The target was the neutrophil gelatinase-associated lipocalin-like protein from Laurasiatheria.

Target sequence: MEFQGKWYILGLAGKEIHKEKHSQLKMYTMTYELNEDNSYNVTFVLPWIQRCDHWITTFIPSFQPGQFNLGNIERYPGIQSYTVQVVATDYNQVAMIFFKKAYKNQEFFMVTLYGRTKELTQELKENFISFAKSLGLTDDHIIFPIPNDECIYK

Starting minibinder: ETLKEFFKEVDEVLKEMKKVLKKLKKLNPDFKPYKMAEFIKENGKPSYVISYDEDDNEIKEDLSEDEYKKMFKKFKQNLQVHEIILSLLQ

Predicted complex (target, then binder):
């Protein structure tokens, strides 16, 4: 219930992130809408030239508290599992989310920092960096998307 | 930073965006392809950009060189967001 609604992506970390390549990444949003069966419809709202793109997927609750699985996983060839773990949240300001997938017998992960607003405090930034480094990531694997006012009507 | 180097980058980014859009369509059959922006050059110089709004109406913009480069930078930034989403789902 409290997790529903819009979250701004304040931070991203993962070995597929390269600060040199991705330092100019625009901030995007994810919107969680709770379904009657306690799954979430999750909409990524992506800025585009003269338009906004919407990508919709489903997160299905697992038995572990704060953990979800990607719905319709059969649509994604090679994915053997895909989990979403809420690491920490206060529901009304920030959340830290861990994404893990097993793809063709290899594991990949990504960590995101959600905010209800575009504001990234120094405390949040430092906490996110610390958590990412505890997972073996370096500064080069960590970026903070640039705030923007595109897709404001979405 | 020559115009030749700039247009080489434009071609590379447009090619990469086509690949990303193909992969996204493959992952979500309900994903409707949309018309990609076109970066037009004339006589080796930046000329105009064609883009499309949410109703697929064509928007033609005759741009100065600086405006053209700014529009291309915006396009690159949008591609990066799509690549991150693809990475999360693939």
């Amino acid at each position: 219930m409290e997790f529903q609604g819009k979250w701004y992506i304040l931070g991203l970390a993962g070995k597929e992130i390269h600060k040199e390549k991705h330092s100019q990444l625009k901030m995007y949003t994810m919107t969680y809408e709770l379904n009657e069966d306690n799954s979430y419809n999750v909409t990524f709202v992506l800025p585009w030239i003269q338009r906004c793109d919407h990508w919709i997927t489903t997160f299905i609750p697992s038995f572990q508290p704060g953990q979800f699985n990607l719905g319709n996983i059969e649509r994604y060839p090679g994915i053997q599992s895909y989990t979403v773990q809420v690491v920490a949240t206060d529901y009304n300001q920030v959340a830290m989310i861990f994404f893990k997938k097993a793809y063709k017998n290899q594991e990949f992960f990504m960590v995101t920092l959600y905010g209800r607003t575009k504001e990234l405090t120094q405390e949040l930034k430092e906490n996110f960096i610390s958590f990412a480094k505890s997972l073996g990531l370096t500064d080069d694997h960590i970026i903070f998307p640039i705030p923007n006012d595109e897709c404001i009507y979405k | 930073e020559t115009l030749k180097e700039f247009f080489k980058e434009v071609d590379e980014v447009l090619k990469e965006m086509k690949k990303v859009l193909k992969k996204l369509k493959k992952l979500n059959p309900d994903f409707k392809p949309y018309k990609m922006a076109e970066f037009i050059k004339e006589n080796g110089k930046p000329s105009y950009v064609i883009s499309y709004d949410e109703d697929d109406n064509e928007i033609k913009e005759d741009l100065s060189e600086d405006e053209y480069k700014k529009m291309f930078k915006k396009f690159k930034q949008n591609l990066q967001v799509h690549e991150i989403i693809l990475s999360l789902l693939q």

All structures and binding outcomes here were computed, not measured.

## Trial 1: positions 71 and 74

The starting design received p.Met71Ile and p.Lys74Ala in helix 2, where Met71 lay against target Ile49 and Lys74 formed a salt bridge with target Glu150. The variant ranked lower and was dropped. It could not be placed reliably on the target, so losing the charge pair was only a possible cause.

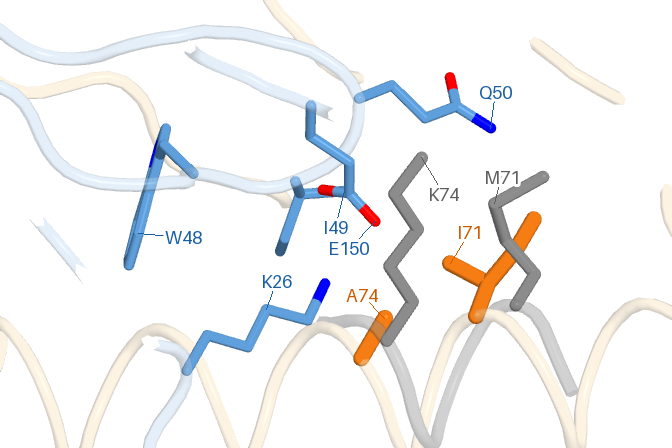
Edits p.Met71Ile and p.Lys74Ala near target Ile49 and Glu150, with old side chains gray, new ones orange and target residues blue. Dashes in these pictures mark polar contacts in a single prediction; the text follows the consensus of the predictions, so the two can differ.

## Trial 2: positions 53 and 90

Edits p.Asp53Leu and p.Gln90Arg changed a strand 2 residue that grazed target Gln50 and Arg51, and the terminal residue, whose backbone hydrogen-bonded to target Lys101. They were predicted to impair binding, leaving the starting design as the current lead. The modelled complex was too uncertain to show why.

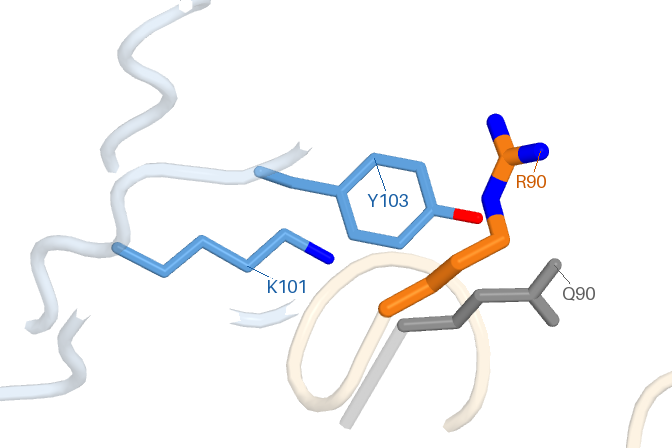
Edit p.Gln90Arg beside target Lys101 and Tyr103.

## Trial 3: positions 24 and 74

Edit p.Leu24Glu replaced a helix 1 leucine resting on target Trp55, while p.Lys74Gln replaced the partner of target Glu150. The variant was predicted to bind more weakly and was set aside. No dependable binding mode emerged. Placing a charge against an aromatic ring, or removing the salt bridge, may have contributed.

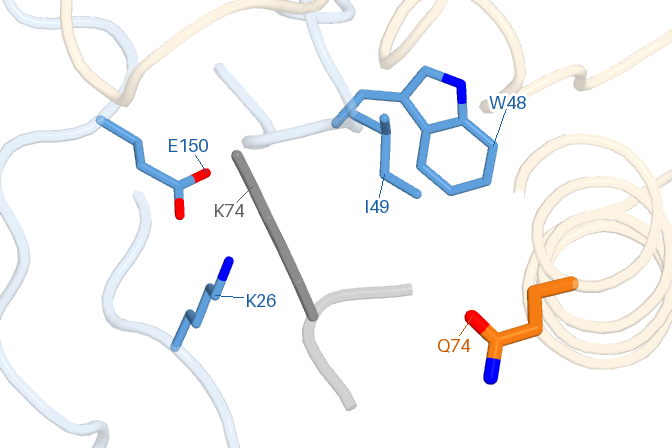
Edit p.Lys74Gln, overlaid on the earlier pose, near target Lys26 and Glu150.

## Trial 4: position 88

In helix 2, p.Leu88Met replaced a leucine that touched target Phe99 and Met110 and made a backbone hydrogen bond to target Tyr82. The variant ranked higher and became the current lead. Methionine kept those contacts and added target Phe44, probably because its longer, unbranched chain reached further into this hydrophobic patch.

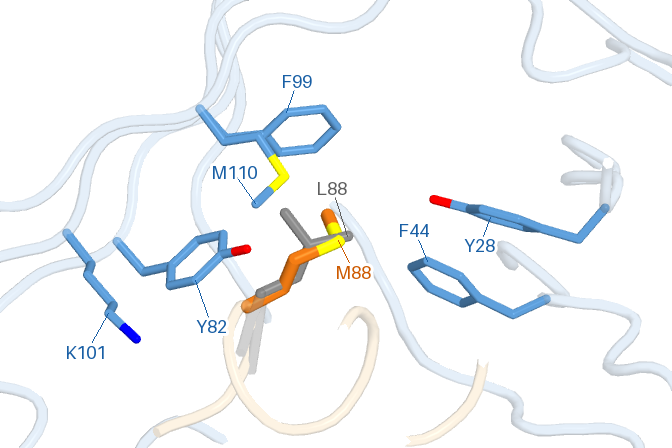
Edit p.Leu88Met among target Phe44, Tyr82, Phe99 and Met110.

## Trial 5: positions 31 and 80

This trial combined p.Phe31Leu and p.Gln80Thr. The binder's loop residue Phe31 lay against target Asp53 and Trp55, while its helical Gln80 touched target His22 and hydrogen-bonded to the backbone of target Lys21 and Leu25. The pair ranked lower and was discarded. Leucine only brushed target His54, and threonine touched target His22 and Leu25 without those hydrogen bonds. Either shorter side chain may have lacked the necessary reach.

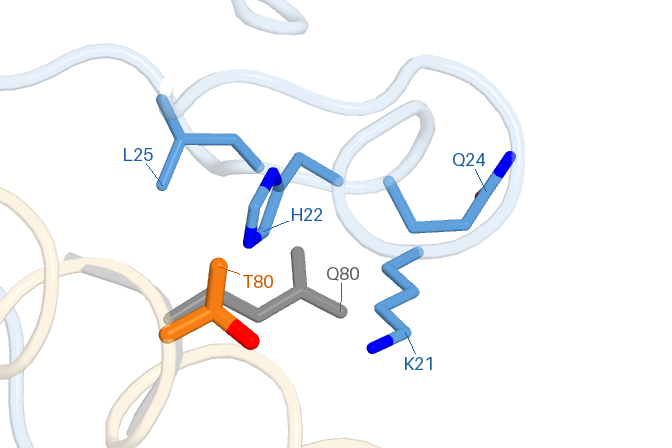
Edit p.Gln80Thr near target Lys21, His22 and Leu25.

## Trial 6: position 34

Edit p.Tyr34Pro replaced a loop tyrosine leaning on target Trp48 and Arg51. Predicted binding was about unchanged, and the current lead stayed. Proline touched both residues and target Asp53. Elsewhere, binder Gln80 gained a hydrogen bond to the backbone of target Gln24, while binder Asn78 lost its bond to target Lys26, possibly an even trade.

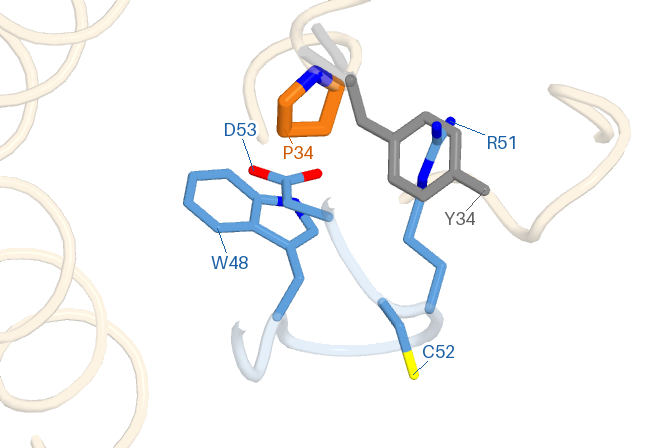
Edit p.Tyr34Pro beside target Trp48, Arg51 and Asp53.

## Trial 7: position 31

Edit p.Phe31Tyr added a hydroxyl to the loop ring lying against target Asp53 and Trp55. The variant was predicted to bind far more tightly and became the current lead. Tyrosine retained that packing, reached target His54 and hydrogen-bonded to target Asp53. Binder Tyr34 also gained a hydrogen bond to the backbone of target Cys52, although binder Met88 left target Phe44. Offering the carboxylate a donor while preserving the ring probably explained the gain.

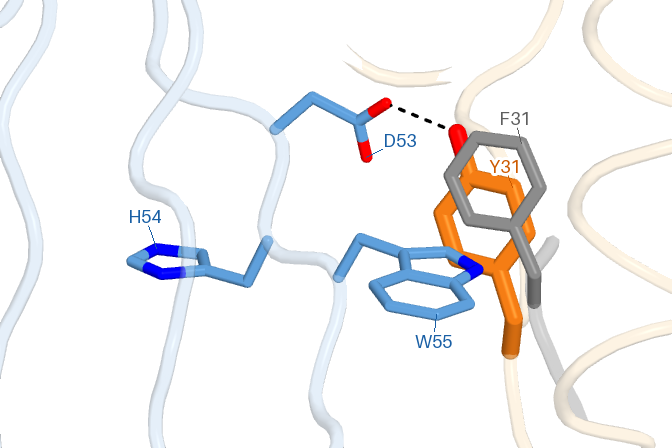
Edit p.Phe31Tyr with target Asp53, His54 and Trp55.

## Trial 8: position 29

Edit p.Pro29Glu replaced a loop proline in faint contact with target Arg75. It ranked far lower and was not kept. Despite the opposite charge nearby, the binder had no reliable placement. Proline's rigidity may have been holding the loop in shape.

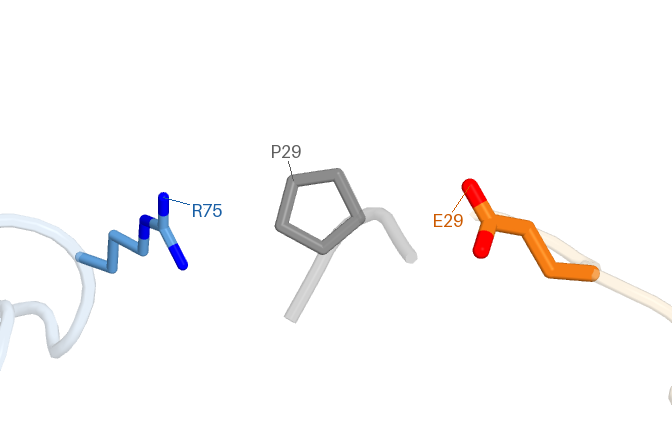
Edit p.Pro29Glu, overlaid on the earlier pose, near target Arg75.

## Trial 9: positions 84 and 89

Helix 2 received p.Ile84Leu and p.Leu89Phe. Its Ile84 had touched target His22 and Leu25, and its Leu89 target Trp55 and Tyr76. Together the edits were predicted to improve binding, and both were carried forward. Binder Leu84 stayed on target Leu25, while binder Phe89 kept leucine's partners and added target Phe44, Thr57, Leu70 and Tyr82. The ring plausibly filled this aromatic pocket better, though neither edit was tested alone.

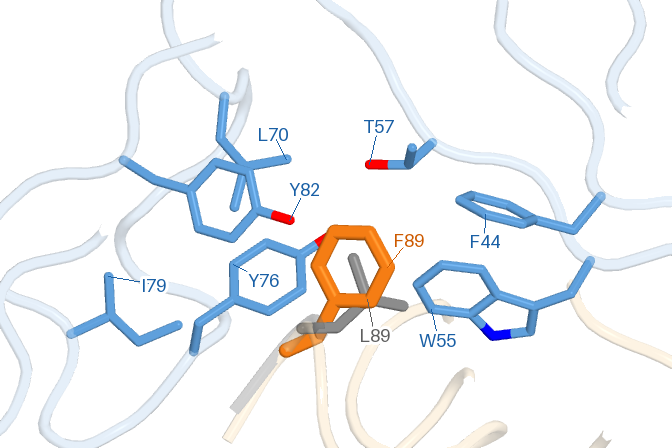
Edit p.Leu89Phe among target Phe44, Trp55, Leu70, Tyr76 and Tyr82.

## Trial 10: positions 78 and 90

The edits were p.Asn78Phe and p.Gln90Tyr. In helix 2, binder Asn78 hydrogen-bonded to target Lys26 and touched target Pro47 and Trp48, while the backbone of binder Gln90 engaged target Lys101. Binding was predicted to weaken, so neither edit was kept. Phenylalanine added target Ile49 but gave up the hydrogen bond, whereas tyrosine preserved the backbone interaction. The lost polar contact may have mattered, as may losses elsewhere at target Leu25, Trp55 and Arg75.

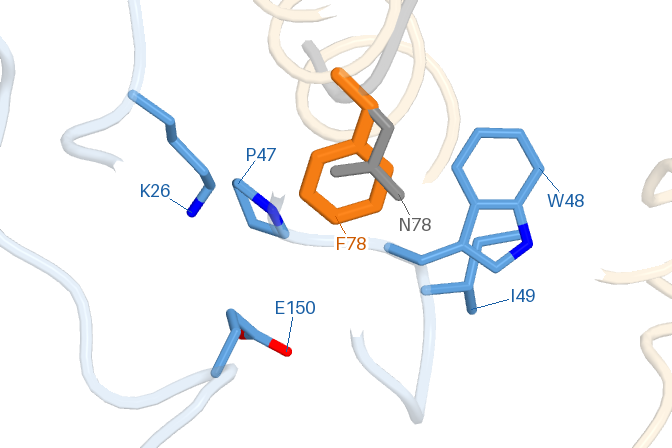
Edit p.Asn78Phe near target Lys26, Pro47, Trp48 and Ile49.

## Trial 11: positions 61 and 81

Edit p.Glu61Asp shortened a strand 3 residue hydrogen-bonded to target Gln50, and p.Val81Ile enlarged a helix 2 residue nestled among target Leu25, Lys26, Tyr28, Leu46 and Pro47. The variant ranked about level with the current lead, which was retained. Aspartate only skimmed target Gln50, and isoleucine kept valine's partners except target Leu46. These changes were apparently minor or offset.

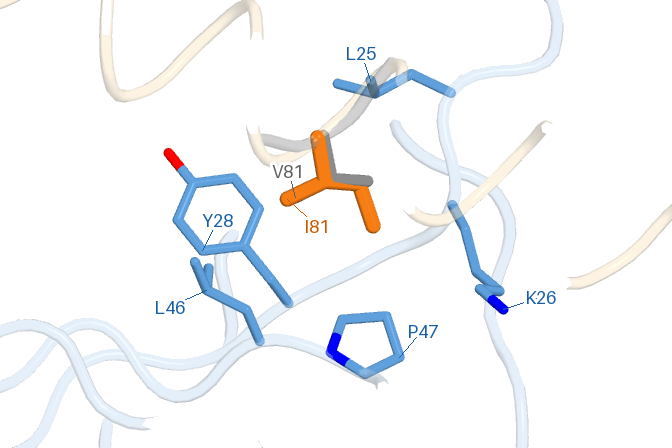
Edit p.Val81Ile among target Leu25, Tyr28, Leu46 and Pro47.

## Trial 12: positions 24 and 37

This trial paired p.Leu24Phe with p.Ala37Pro. Binder Leu24 met target Trp55 through packing and a backbone hydrogen bond, while binder Ala37, in a loop, scarcely reached target Ile49. The variant was predicted to bind more tightly and became the current lead. Phenylalanine preserved leucine's interactions, proline settled against target Ile49, and binder Leu84 gained target Ile17. Aromatic packing or a stiffer loop could have helped, but their effects were not separated.

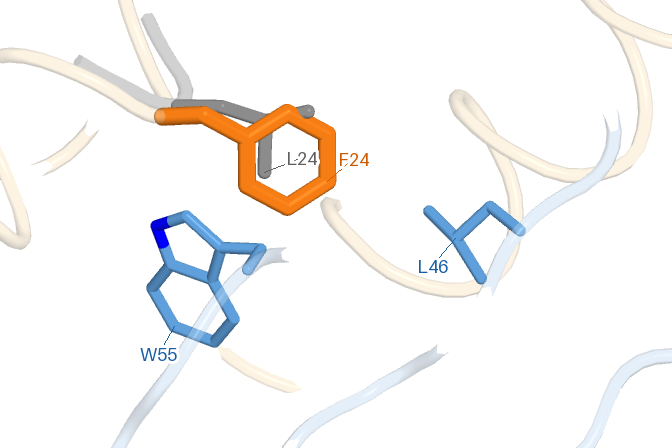
Edit p.Leu24Phe beside target Leu46 and Trp55.

## Trial 13: positions 24 and 90

Edits p.Phe24Trp and p.Gln90Trp enlarged residues whose backbones hydrogen-bonded to target Trp55 and Lys101, respectively. The pair was predicted to impair binding greatly and was dropped. Both bonds disappeared. Binder Trp24 still touched target Trp55, but binder Trp90 merely grazed target Phe44 and Tyr82. One or both bulky rings may have shifted the binder.

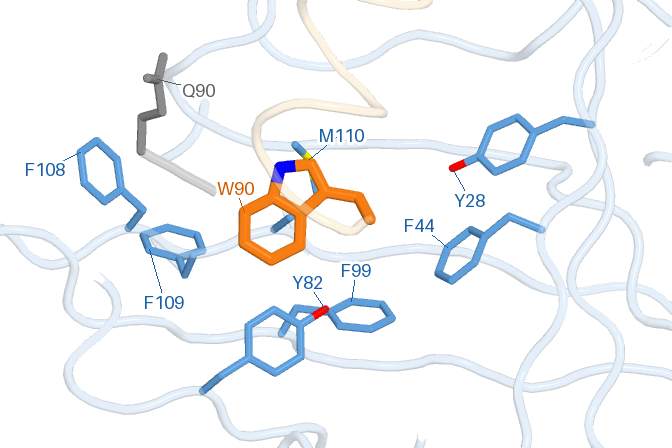
Edit p.Gln90Trp near target Phe44 and Tyr82, with the old binder overlaid on the new pose.

## Trial 14: positions 34 and 35

A binder loop received p.Tyr34Met and p.Lys35Thr. Its tyrosine had touched target Trp48, Arg51, Cys52 and Asp53 and hydrogen-bonded to the cysteine's backbone, while its lysine had brushed target Trp48. The variant ranked far lower and was discarded. Its placement was too uncertain to interpret. Since proline had been tolerated at position 34 in an earlier design, losing tyrosine was not a sufficient explanation.

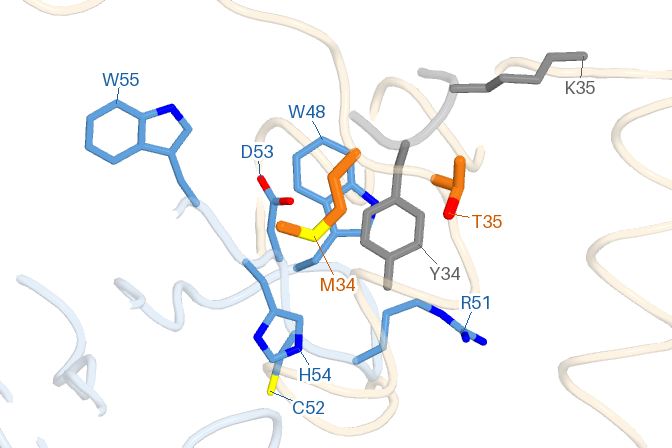
Edits p.Tyr34Met and p.Lys35Thr, overlaid on the earlier pose, near target Trp48, Arg51, Cys52 and Asp53.

## Trial 15: position 29

Edit p.Pro29Gln replaced the loop proline, which by then rested against target Arg75. The variant was predicted to bind more weakly, so proline stayed. Glutamine found no consistent partner, binder Glu54 lost its salt bridge to target Arg51, and binder Met88 lost its backbone bond to target Tyr82. With the glutamate result, this suggested that proline's shape or rigidity mattered.

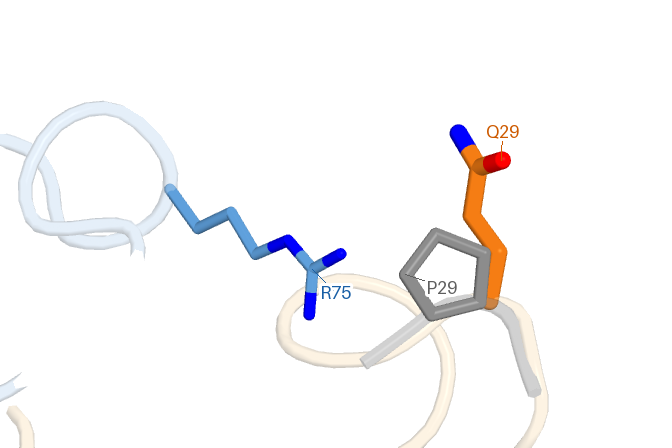
Edit p.Pro29Gln beside target Arg75.

## Trial 16: positions 24 and 82

Edit p.Phe24Leu restored leucine against target Trp55, while p.His82Tyr replaced a helix 2 histidine that touched target Leu46 and Trp48 and hydrogen-bonded to target Asp53. The ranking was essentially unchanged, and neither edit was adopted. Both positions kept their interactions, and tyrosine added a hydrogen bond to the backbone of target Pro47. Losses elsewhere, including the salt bridge from binder Lys74 to target Glu150, may have cancelled any gain.

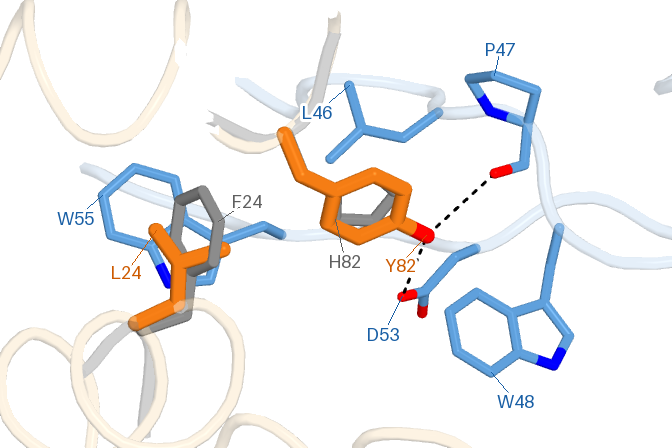
Edits p.His82Tyr and p.Phe24Leu with target Leu46, Pro47, Trp48, Asp53 and Trp55.

## The resulting design

The best design came from trial 12 and ranked far higher than the start, with a confidently predicted interface. It carried p.Leu24Phe, p.Phe31Tyr, p.Ala37Pro, p.Ile84Leu, p.Leu88Met and p.Leu89Phe.

Final sequence: ETLKEFFKEVDEVLKEMKKVLKKFKKLNPDYKPYKMPEFIKENGKPSYVISYDEDDNEIKEDLSEDEYKKMFKKFKQNLQVHELILSMFQ

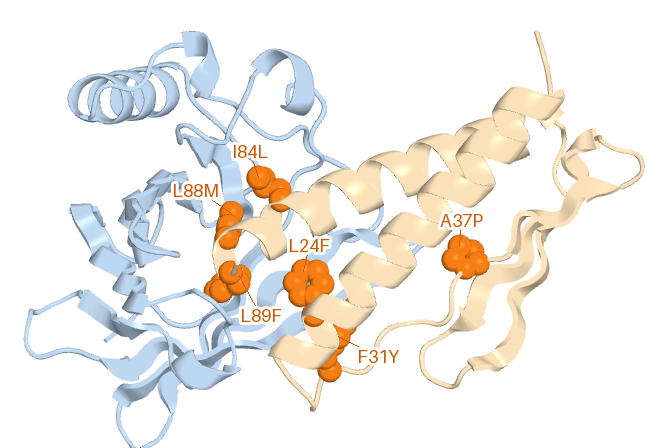
The whole final complex, with the target pale blue, the binder pale orange and side chains differing from the start as orange spheres.

## What the predictions favored

The predictions favored hydrophobic packing supported by well-placed hydrogen bonds. The clearest evidence was for binder Tyr31, an aromatic donor beside target Asp53 and Trp55, and for flexible, nonpolar binder Met88 near target Met110. Binder Phe89 in the aromatic pocket, Phe24 against target Trp55, Pro37 against target Ile49 and Leu84 against target Leu25 were supported only by paired edits.

Along helix 2, the preferred binder kept hydrogen-bonding side chains at 78, 80 and 82, aliphatic ones at 81 and 85, and lysine at 74, although its salt bridge did not appear indispensable.

The predictions disfavored replacing binder Pro29 with a flexible polar residue. Paired edits also cautioned, less specifically, against glutamate or tryptophan at binder position 24, shorter side chains at 31 and 80, changing 34 and 35 together, phenylalanine at 78, and larger residues at 90.